The starting design is a 65-residue minibinder that lays two helices against a DsrE family protein from Methanofollis.

Target sequence: MKRVQALVHLTEVGKGEAVMRNVEHLLEEFGNEVTAEVVANGDGVKALLITGPHGEQVRALAEVGVRFAICAHSTRAQGFTREDFPRVVAVVPSGVGEIVRRENEGFAYIRP

Starting binder: SEEQARIARADRKQIRKSKRLIREFKRLLKYYGGKLSKEEIRNSKRLIRFFKRLIRKYNRELAAM

Predicted complex (target, then binder):
């Protein structure tokens, strides 16, 4: 059962740490009552690379219930494939579409 | 109540996961730290602190039931 729904938008590679901190704050405040998702677009997909500095954070946060999504269009445009990202990361058809769907479901939108 | 029991089970599950993750990151730092970048080390240490805070949150919630 979720009482809080939050979508955190990751649009720049340099915002990776801020996005992770925001998700951590949501978990600290709401615990199991929050459904949190990170969606990455454009340059932001680089922050979720398996070889980058946040790979272990992504895996760990996913273990405790955070969803991570990358935009398929952005991933291709940046020169990456699905295999460049941790297995816990979902690929969505488009980042903007994912945002619209989640907001229609009642997710709050947060852009750090 | 049944709702409180369900919440308590979920909280205890999160505590178990968080404790396991702390152990994993402590082992990572201890045995593989020389292969990690400074940023990866910093992130791992921060995650350990975060999971400790998360455990404290859930323990407080359980104690209040």
């Amino acid at each position: 059962m979720k009482r809080v729904q939050a979508l955190v938008h990751l649009t720049e590679v340099g915002k990776g740490e801020a996005v992770m901190r925001n998700v951590e704050h949501l978990l600290e405040e709401f615990g199991n009552e929050v459904t949190a998702e990170v969606v990455a677009n454009g340059d932001g997909v680089k922050a979720l690379l398996i070889t980058g500095p946040h790979g272990e954070q992504v895996r760990a946060l996913a273990e405790v219930g955070v969803r991570f999504a990358i935009c398929a269009h952005s991933t291709r445009a940046q020169g990456f494939t699905r295999e460049d990202f941790p297995r816990v990361v979902a690929v969505v058809p488009s980042g903007v579409g994912e945002i619209v769907r989640r907001e229609n479901e009642g997710f709050a939108y947060i852009r750090p | 109540s049944e709702e409180q029991a369900r919440i308590a089970r979920a909280d205890r599950k999160q505590i178990r996961k968080s404790k396991r993750l702390i152990r994993e990151f402590k082992r990572l730092l201890k045995y593989y730290g020389g292969k990690l970048s400074k940023e990866e080390i910093r992130n791992s240490k921060r995650l350990i602190r975060f999971f400790k805070r998360l455990i404290r949150k859930y323990n407080r919630e359980l104690a209040a039931m």

Every structure and every effect on binding described here comes from computation, not experiment.

The binder's first helix follows the target helix running from Glu56 to Val64, meeting it with Leu21 and Phe25, while binder Arg20 and Glu24 form salt bridges to target Glu63 and Arg59. The second helix sets Phe50 among target Glu24, Leu27, Glu28 and Leu61, and stretches between the target loops holding Pro53 and Asn32. Each mutant is made from the best design so far, called the parent.

## Mutant 1: N43R/F51M

In prediction, N43R/F51M is a neutral change. Binder Arg43 touches target Pro53 without the backbone hydrogen bond that asparagine makes, and Met51 covers target Ala60 and Val64 as phenylalanine does. The starting design remains the parent.

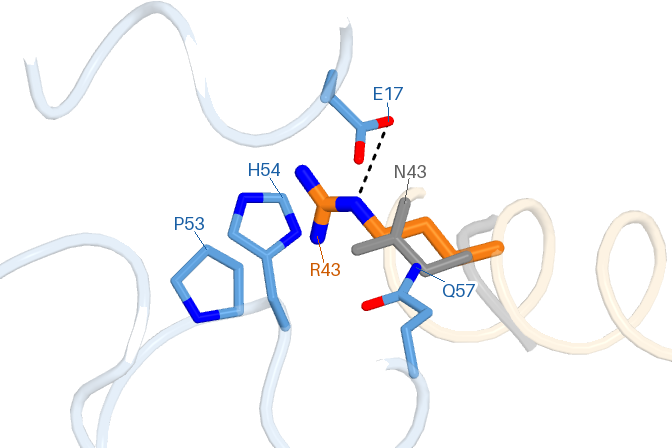
N43R near target Pro53, His54 and Gln57, with the old side chain gray, the new one orange and target residues blue. Here and below, any dashes link polar atoms that lie close in one sampled model; the text counts only contacts that most of the models share.

## Mutant 2: L21K

L21K is predicted to strongly disfavor complex formation. Binder Leu21 rests against target Ala60 and Glu63, whereas with lysine the binder adopts a different pose, bringing Lys21 to target Glu28. A charge probably fits poorly over the small, nonpolar alanine.

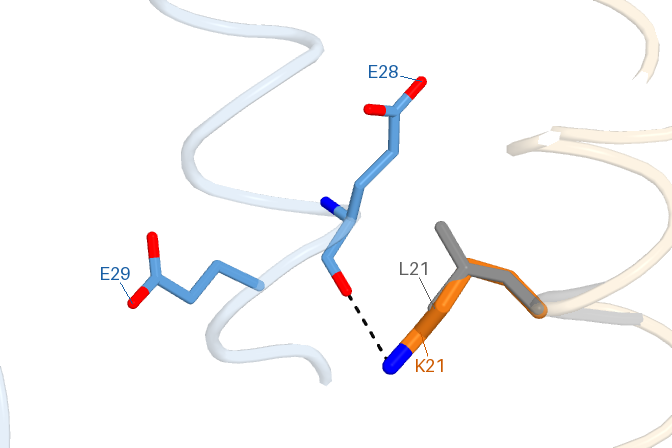
L21K near target Glu28 and Glu29, with the parent laid onto the mutant's pose.

## Mutant 3: Q14L/K17W

The binder bearing Q14L/K17W underperforms the parent in the model. Binder Gln14 hydrogen-bonds to target Asn32 and the Val64 backbone, and binder Lys17 to the target Glu63 backbone. Both replacements touch Val64 but give up those bonds, and nonpolar contact apparently does not compensate.

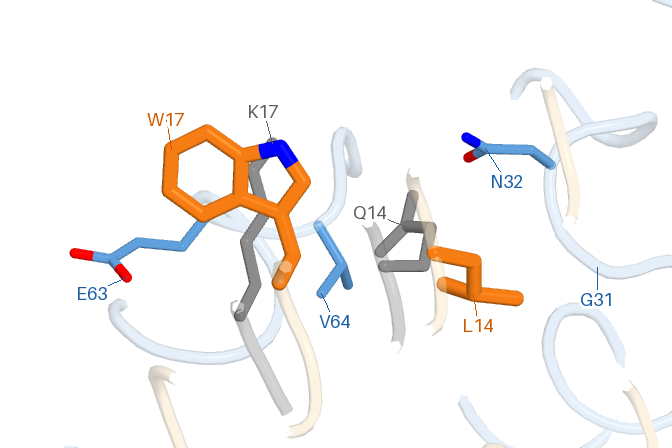
Q14L/K17W beside target Gly31, Asn32, Glu63 and Val64.

## Mutant 4: L21K/F25S

L21K/F25S is a predicted setback. The pose changes again, with binder Lys21 at target Glu28, and Ser25 keeps none of phenylalanine's contact with target Glu56 and Ala60. Since L21K is harmful alone, the serine cannot be assigned the blame.

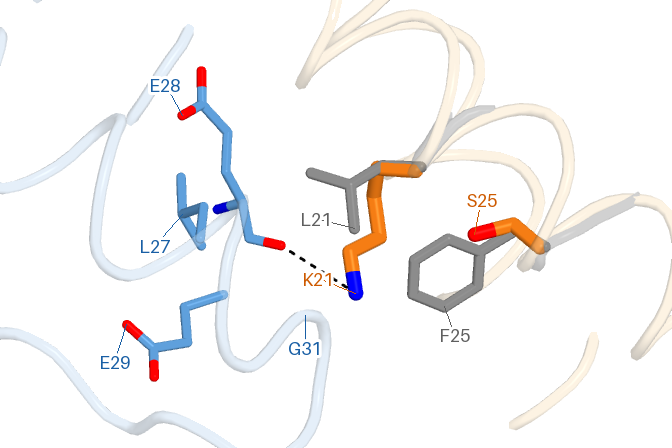
L21K/F25S near target Leu27, Glu28, Glu29 and Gly31, with the parent laid onto the mutant's pose.

## Mutant 5: Y58F

Y58F is expected to favor complex formation. The binder's ring stays against target Gly31 and Asn32, while its hydrogen bond to the Asn32 backbone disappears. The contacts do not explain the gain, though a hydroxyl can cost as much to strip of water as its bond repays. This mutant becomes the parent.

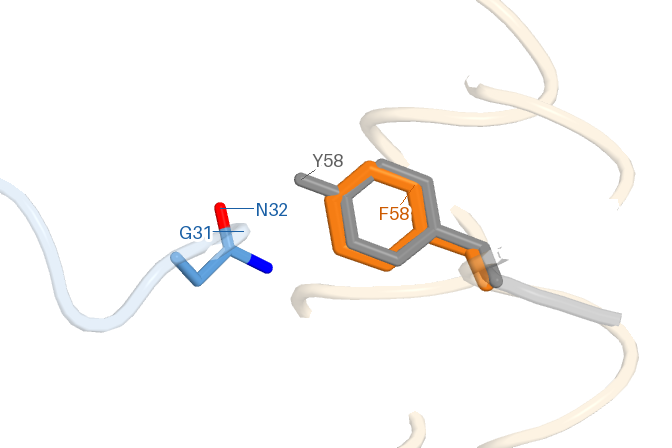
Y58F beside target Gly31 and Asn32.

## Mutant 6: I7R/Q14M

With I7R/Q14M, the modelled binder performs like the parent and is not kept. Binder Arg7 only grazes target Glu33, from a position with no lasting contact before. Binder Met14 loses glutamine's hydrogen bonds but stays against target Val64, suggesting that those bonds are dispensable.

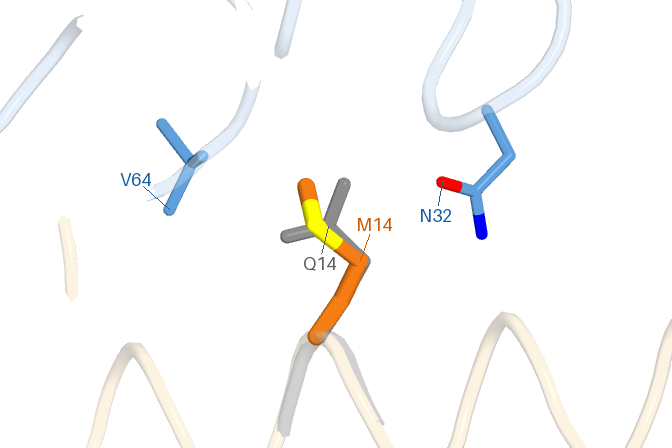
Q14M beside target Asn32 and Val64.

## Mutant 7: F25L/Y32D

F25L/Y32D is a computed improvement. Binder Leu25 keeps contact with target Glu56 and lets go of Ala60, while binder Leu28, Asn43 and Leu47 newly reach target Glu56, Gln57 and Ala60, respectively. The smaller side chain may let the helices settle closer. Binder position 32 makes no stable contact either way, but neither replacement is tested alone. Both are carried forward.

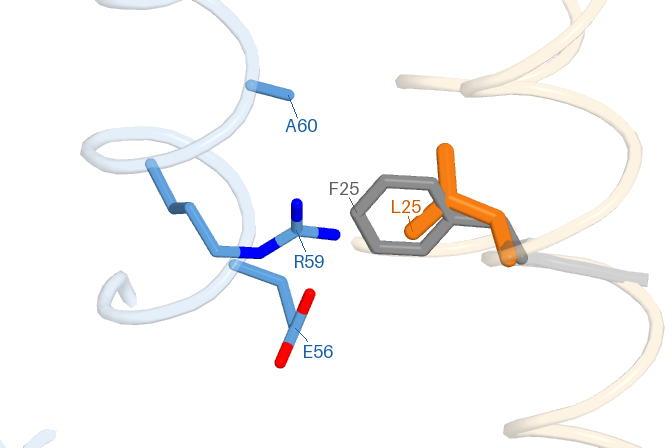
F25L beside target Glu56, Arg59 and Ala60.

## Mutant 8: K17H/L28A

By prediction, K17H/L28A heavily disfavors complex formation. Binder His17 still hydrogen-bonds to target Glu63, though no longer to its backbone, and binder Ala28 falls short of target Glu56. Binder Leu47 also leaves target Ala60. Looser packing is a plausible cause, but either replacement could be responsible.

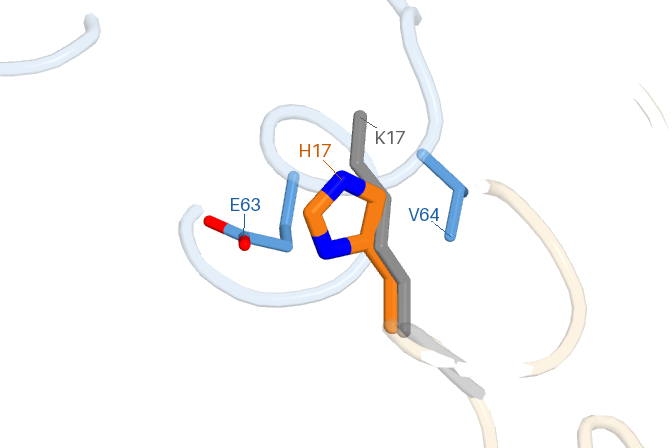
K17H beside target Glu63 and Val64.

## Mutant 9: R6H/L28F

The R6H/L28F binder is predicted to underperform the parent. Binder position 6 stays off the target, and Phe28 meets target Glu56 just as leucine does. The contacts offer no clear explanation, although a rigid ring may fit this spot less well.

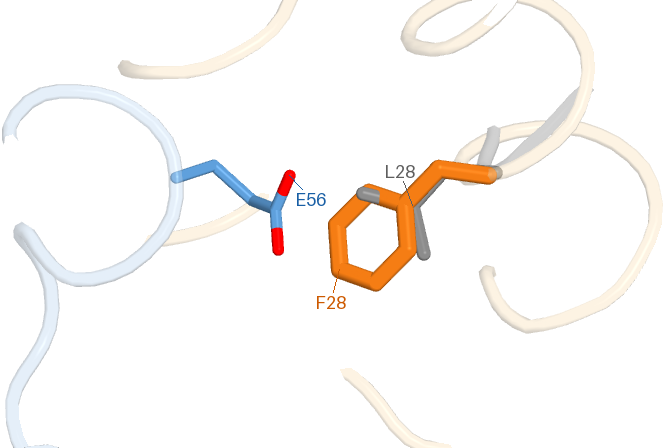
L28F beside target Glu56.

## Mutant 10: K17R/F50Y

The computed result for K17R/F50Y is a large setback. Binder Tyr50 hydrogen-bonds to target Glu24 and reaches Ala60, abandoning Leu27 and Glu28. Binder Arg17 bonds to target His25 instead of Glu63, and binder Asn43 loses target Pro53 and Gln57. The new polar partners may pull the interface out of place, with each replacement's share unknown.

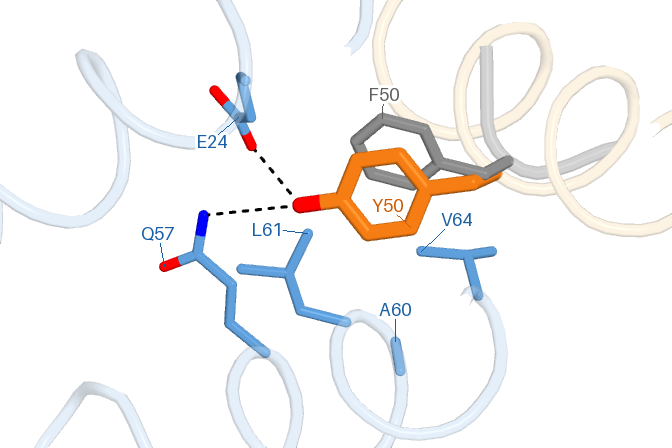
F50Y near target Glu24, Ala60 and Leu61, with the parent laid onto the mutant's pose.

## Mutant 11: E39D/E40K

E39D/E40K likely leaves modelled complex formation unaffected. Both binder positions still touch target Pro53, and Lys40 adds a hydrogen bond to the target Ile50 backbone. This edge seems tolerant of charge reversal. The parent is unchanged.

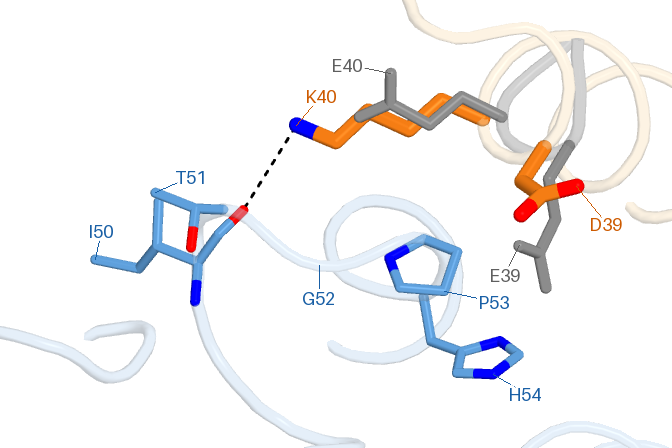
E39D/E40K beside the target loop from Ile50 to His54.

## Mutant 12: L25N/F58Y

The binder bearing L25N/F58Y falls far below the parent in prediction. The model cannot place it reliably, so its contacts cannot be read. Losing binder Leu25's nonpolar contact with target Glu56 may matter, but the mutant also undoes Y58F.

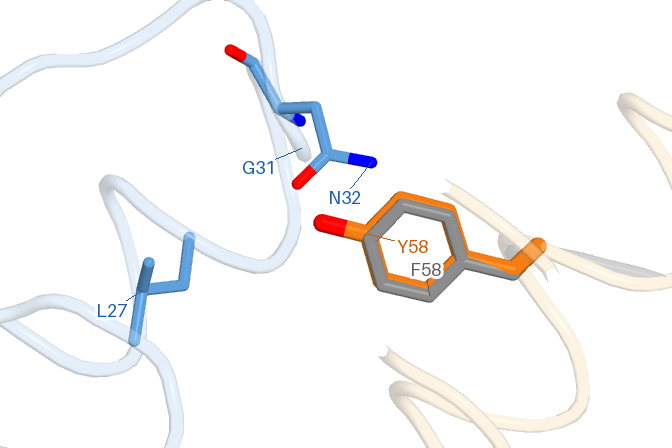
F58Y near target Leu27, Gly31 and Asn32, with the mutant laid onto the parent's pose.

## Mutant 13: E40D/R53Q

E40D/R53Q is a major predicted setback. Binder Gln53 cannot keep arginine's salt bridge to target Glu28, and the shorter binder Asp40 hardly reaches target Pro53. The lost charge pair is a reasonable suspect on this acidic surface, though it is not isolated here.

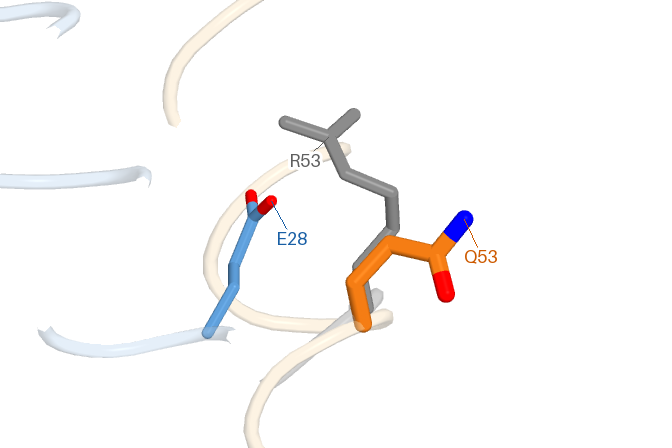
R53Q beside target Glu28.

## Mutant 14: R53W

R53W is computed to sharply disfavor complex formation. The salt bridge to target Glu28 is gone and the binder sits differently, with Trp53 against target Glu56, Gln57 and Ala60. This supports the idea that the arginine helps anchor the pose.

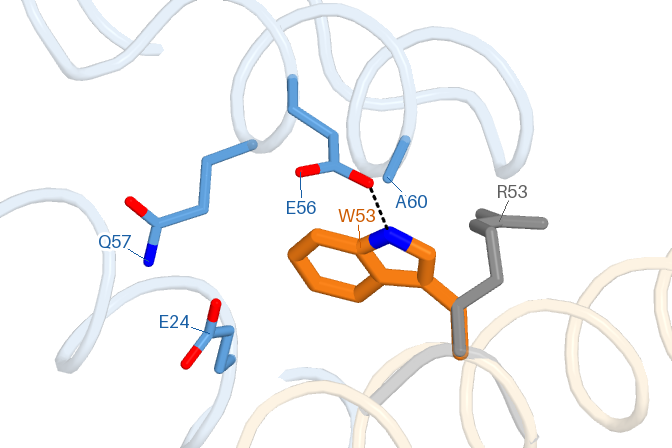
R53W near target Glu56, Gln57 and Ala60, with the parent laid onto the mutant's pose.

## Mutant 15: L21R

With L21R, the modelled binder underperforms the parent. Binder Arg21 retains contact with target Ala60 and Glu63 and gains a salt bridge to Glu56, but the bridge from binder Glu24 to target Arg59 is lost. The exchange seems to gain little while putting charge where leucine fits better.

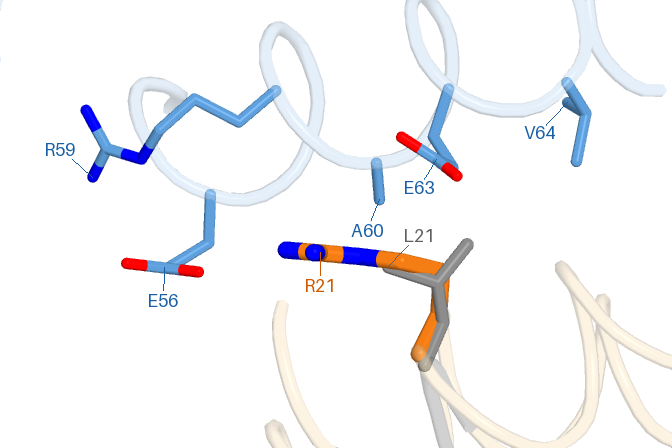
L21R among target Glu56, Arg59, Ala60 and Glu63.

## Mutant 16: D11N/F58Y

D11N/F58Y is neutral in prediction and is not kept. Binder Asn11 bonds to target Asn32 as aspartate does, and binder Tyr58 regains its bond to that residue's backbone. D11N may offset the tyrosine, or phenylalanine's advantage may depend on the surrounding sequence.

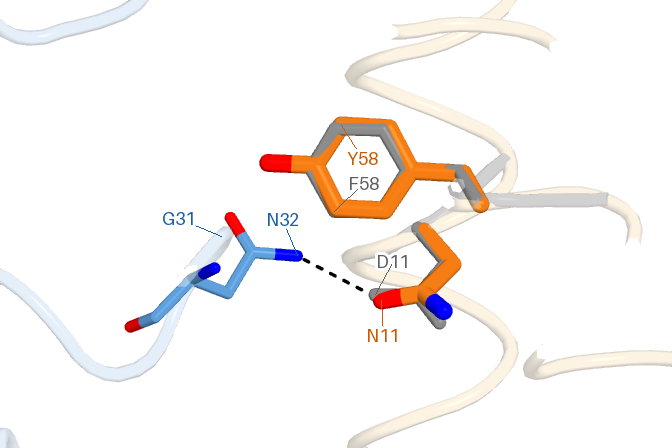
D11N/F58Y beside target Gly31 and Asn32.

## Mutant 17: R6D/F51L

R6D/F51L is expected to leave complex formation unaffected, so the parent stands. Binder position 6 remains clear of the target. Binder Leu51 loses target Ala60 and only brushes Val64, but binder Leu54 and Leu47 pick up target Val64 and Glu56, perhaps compensating.

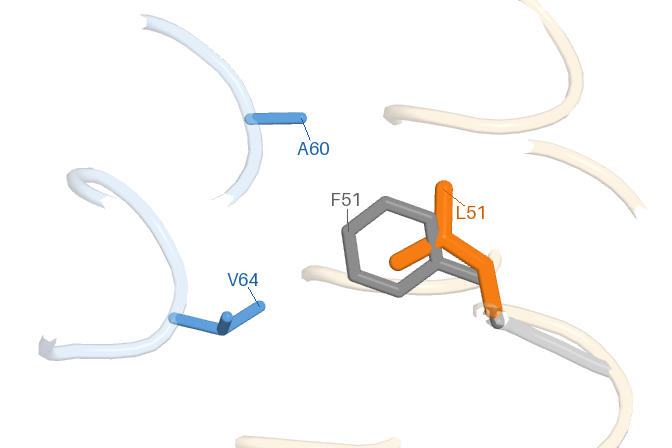
F51L beside target Ala60 and Val64.

## Mutant 18: F51M

The F51M binder matches the parent in the model and does not replace it. Binder Met51 holds target Ala60 but not Val64, and binder Leu47 gains target Glu56. An aromatic ring appears unnecessary here.

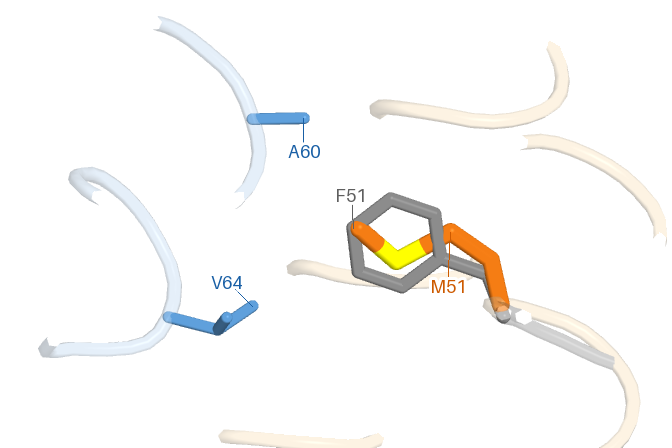
F51M beside target Ala60 and Val64.

## Mutant 19: S18Y

S18Y is a large computed setback. Binder Ser18 only skims target Val64, whereas tyrosine lies against it. Binder Gln14 loses its hold on Val64, and the binder Ala10 backbone its bond to target Asn32. The bulky ring probably wedges this end of the interface apart.

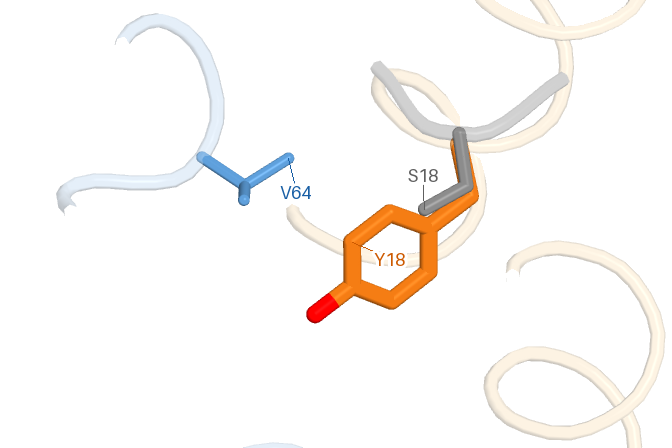
S18Y beside target Val64.

## The final design and what the target wants

The best design is mutant 7, which carries F25L/Y32D/Y58F and is predicted to bind far better than the start.

Final binder: SEEQARIARADRKQIRKSKRLIRELKRLLKYDGGKLSKEEIRNSKRLIRFFKRLIRKFNRELAAM

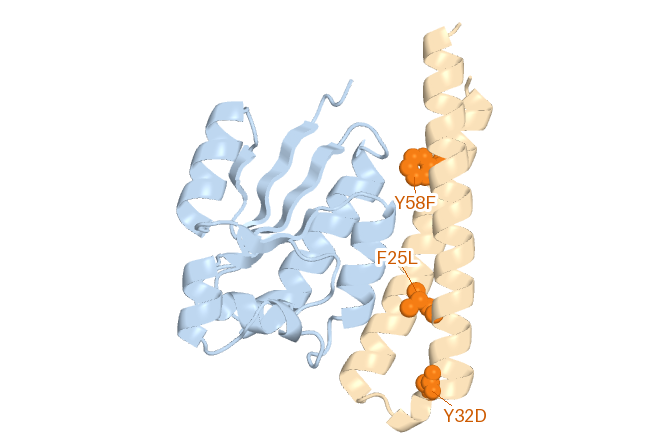
The final complex, with the target pale blue, the binder pale orange and the side chains of F25L/Y32D/Y58F as orange spheres.

The predictions favor moderately sized nonpolar side chains along the binder's first helix: Leu21 over target Ala60 and Glu63, and Leu25 and Leu28 against target Glu56. On the second helix they favor keeping Phe50 by target Leu27 and Leu61, a positive Arg53 paired with target Glu28, and an aromatic ring at 58 against target Gly31 and Asn32, with phenylalanine ahead in the only direct comparison. Binder Lys17, bonded to the target Glu63 backbone, also seems worth keeping. The evidence for binder positions 17, 25, 28 and 50, as for Asp32, comes only from paired replacements.

Binder position 51 accepts phenylalanine, methionine or leucine, and positions 39, 40 and 43 tolerate some polar alternatives. The predictions argue against a positive charge at binder position 21, a bulky ring at 18 and removing the arginine at 53, and more tentatively against small polar residues at 25. They favor preserving the close fit of both helices over adding a hydrogen bond or salt bridge that disturbs it.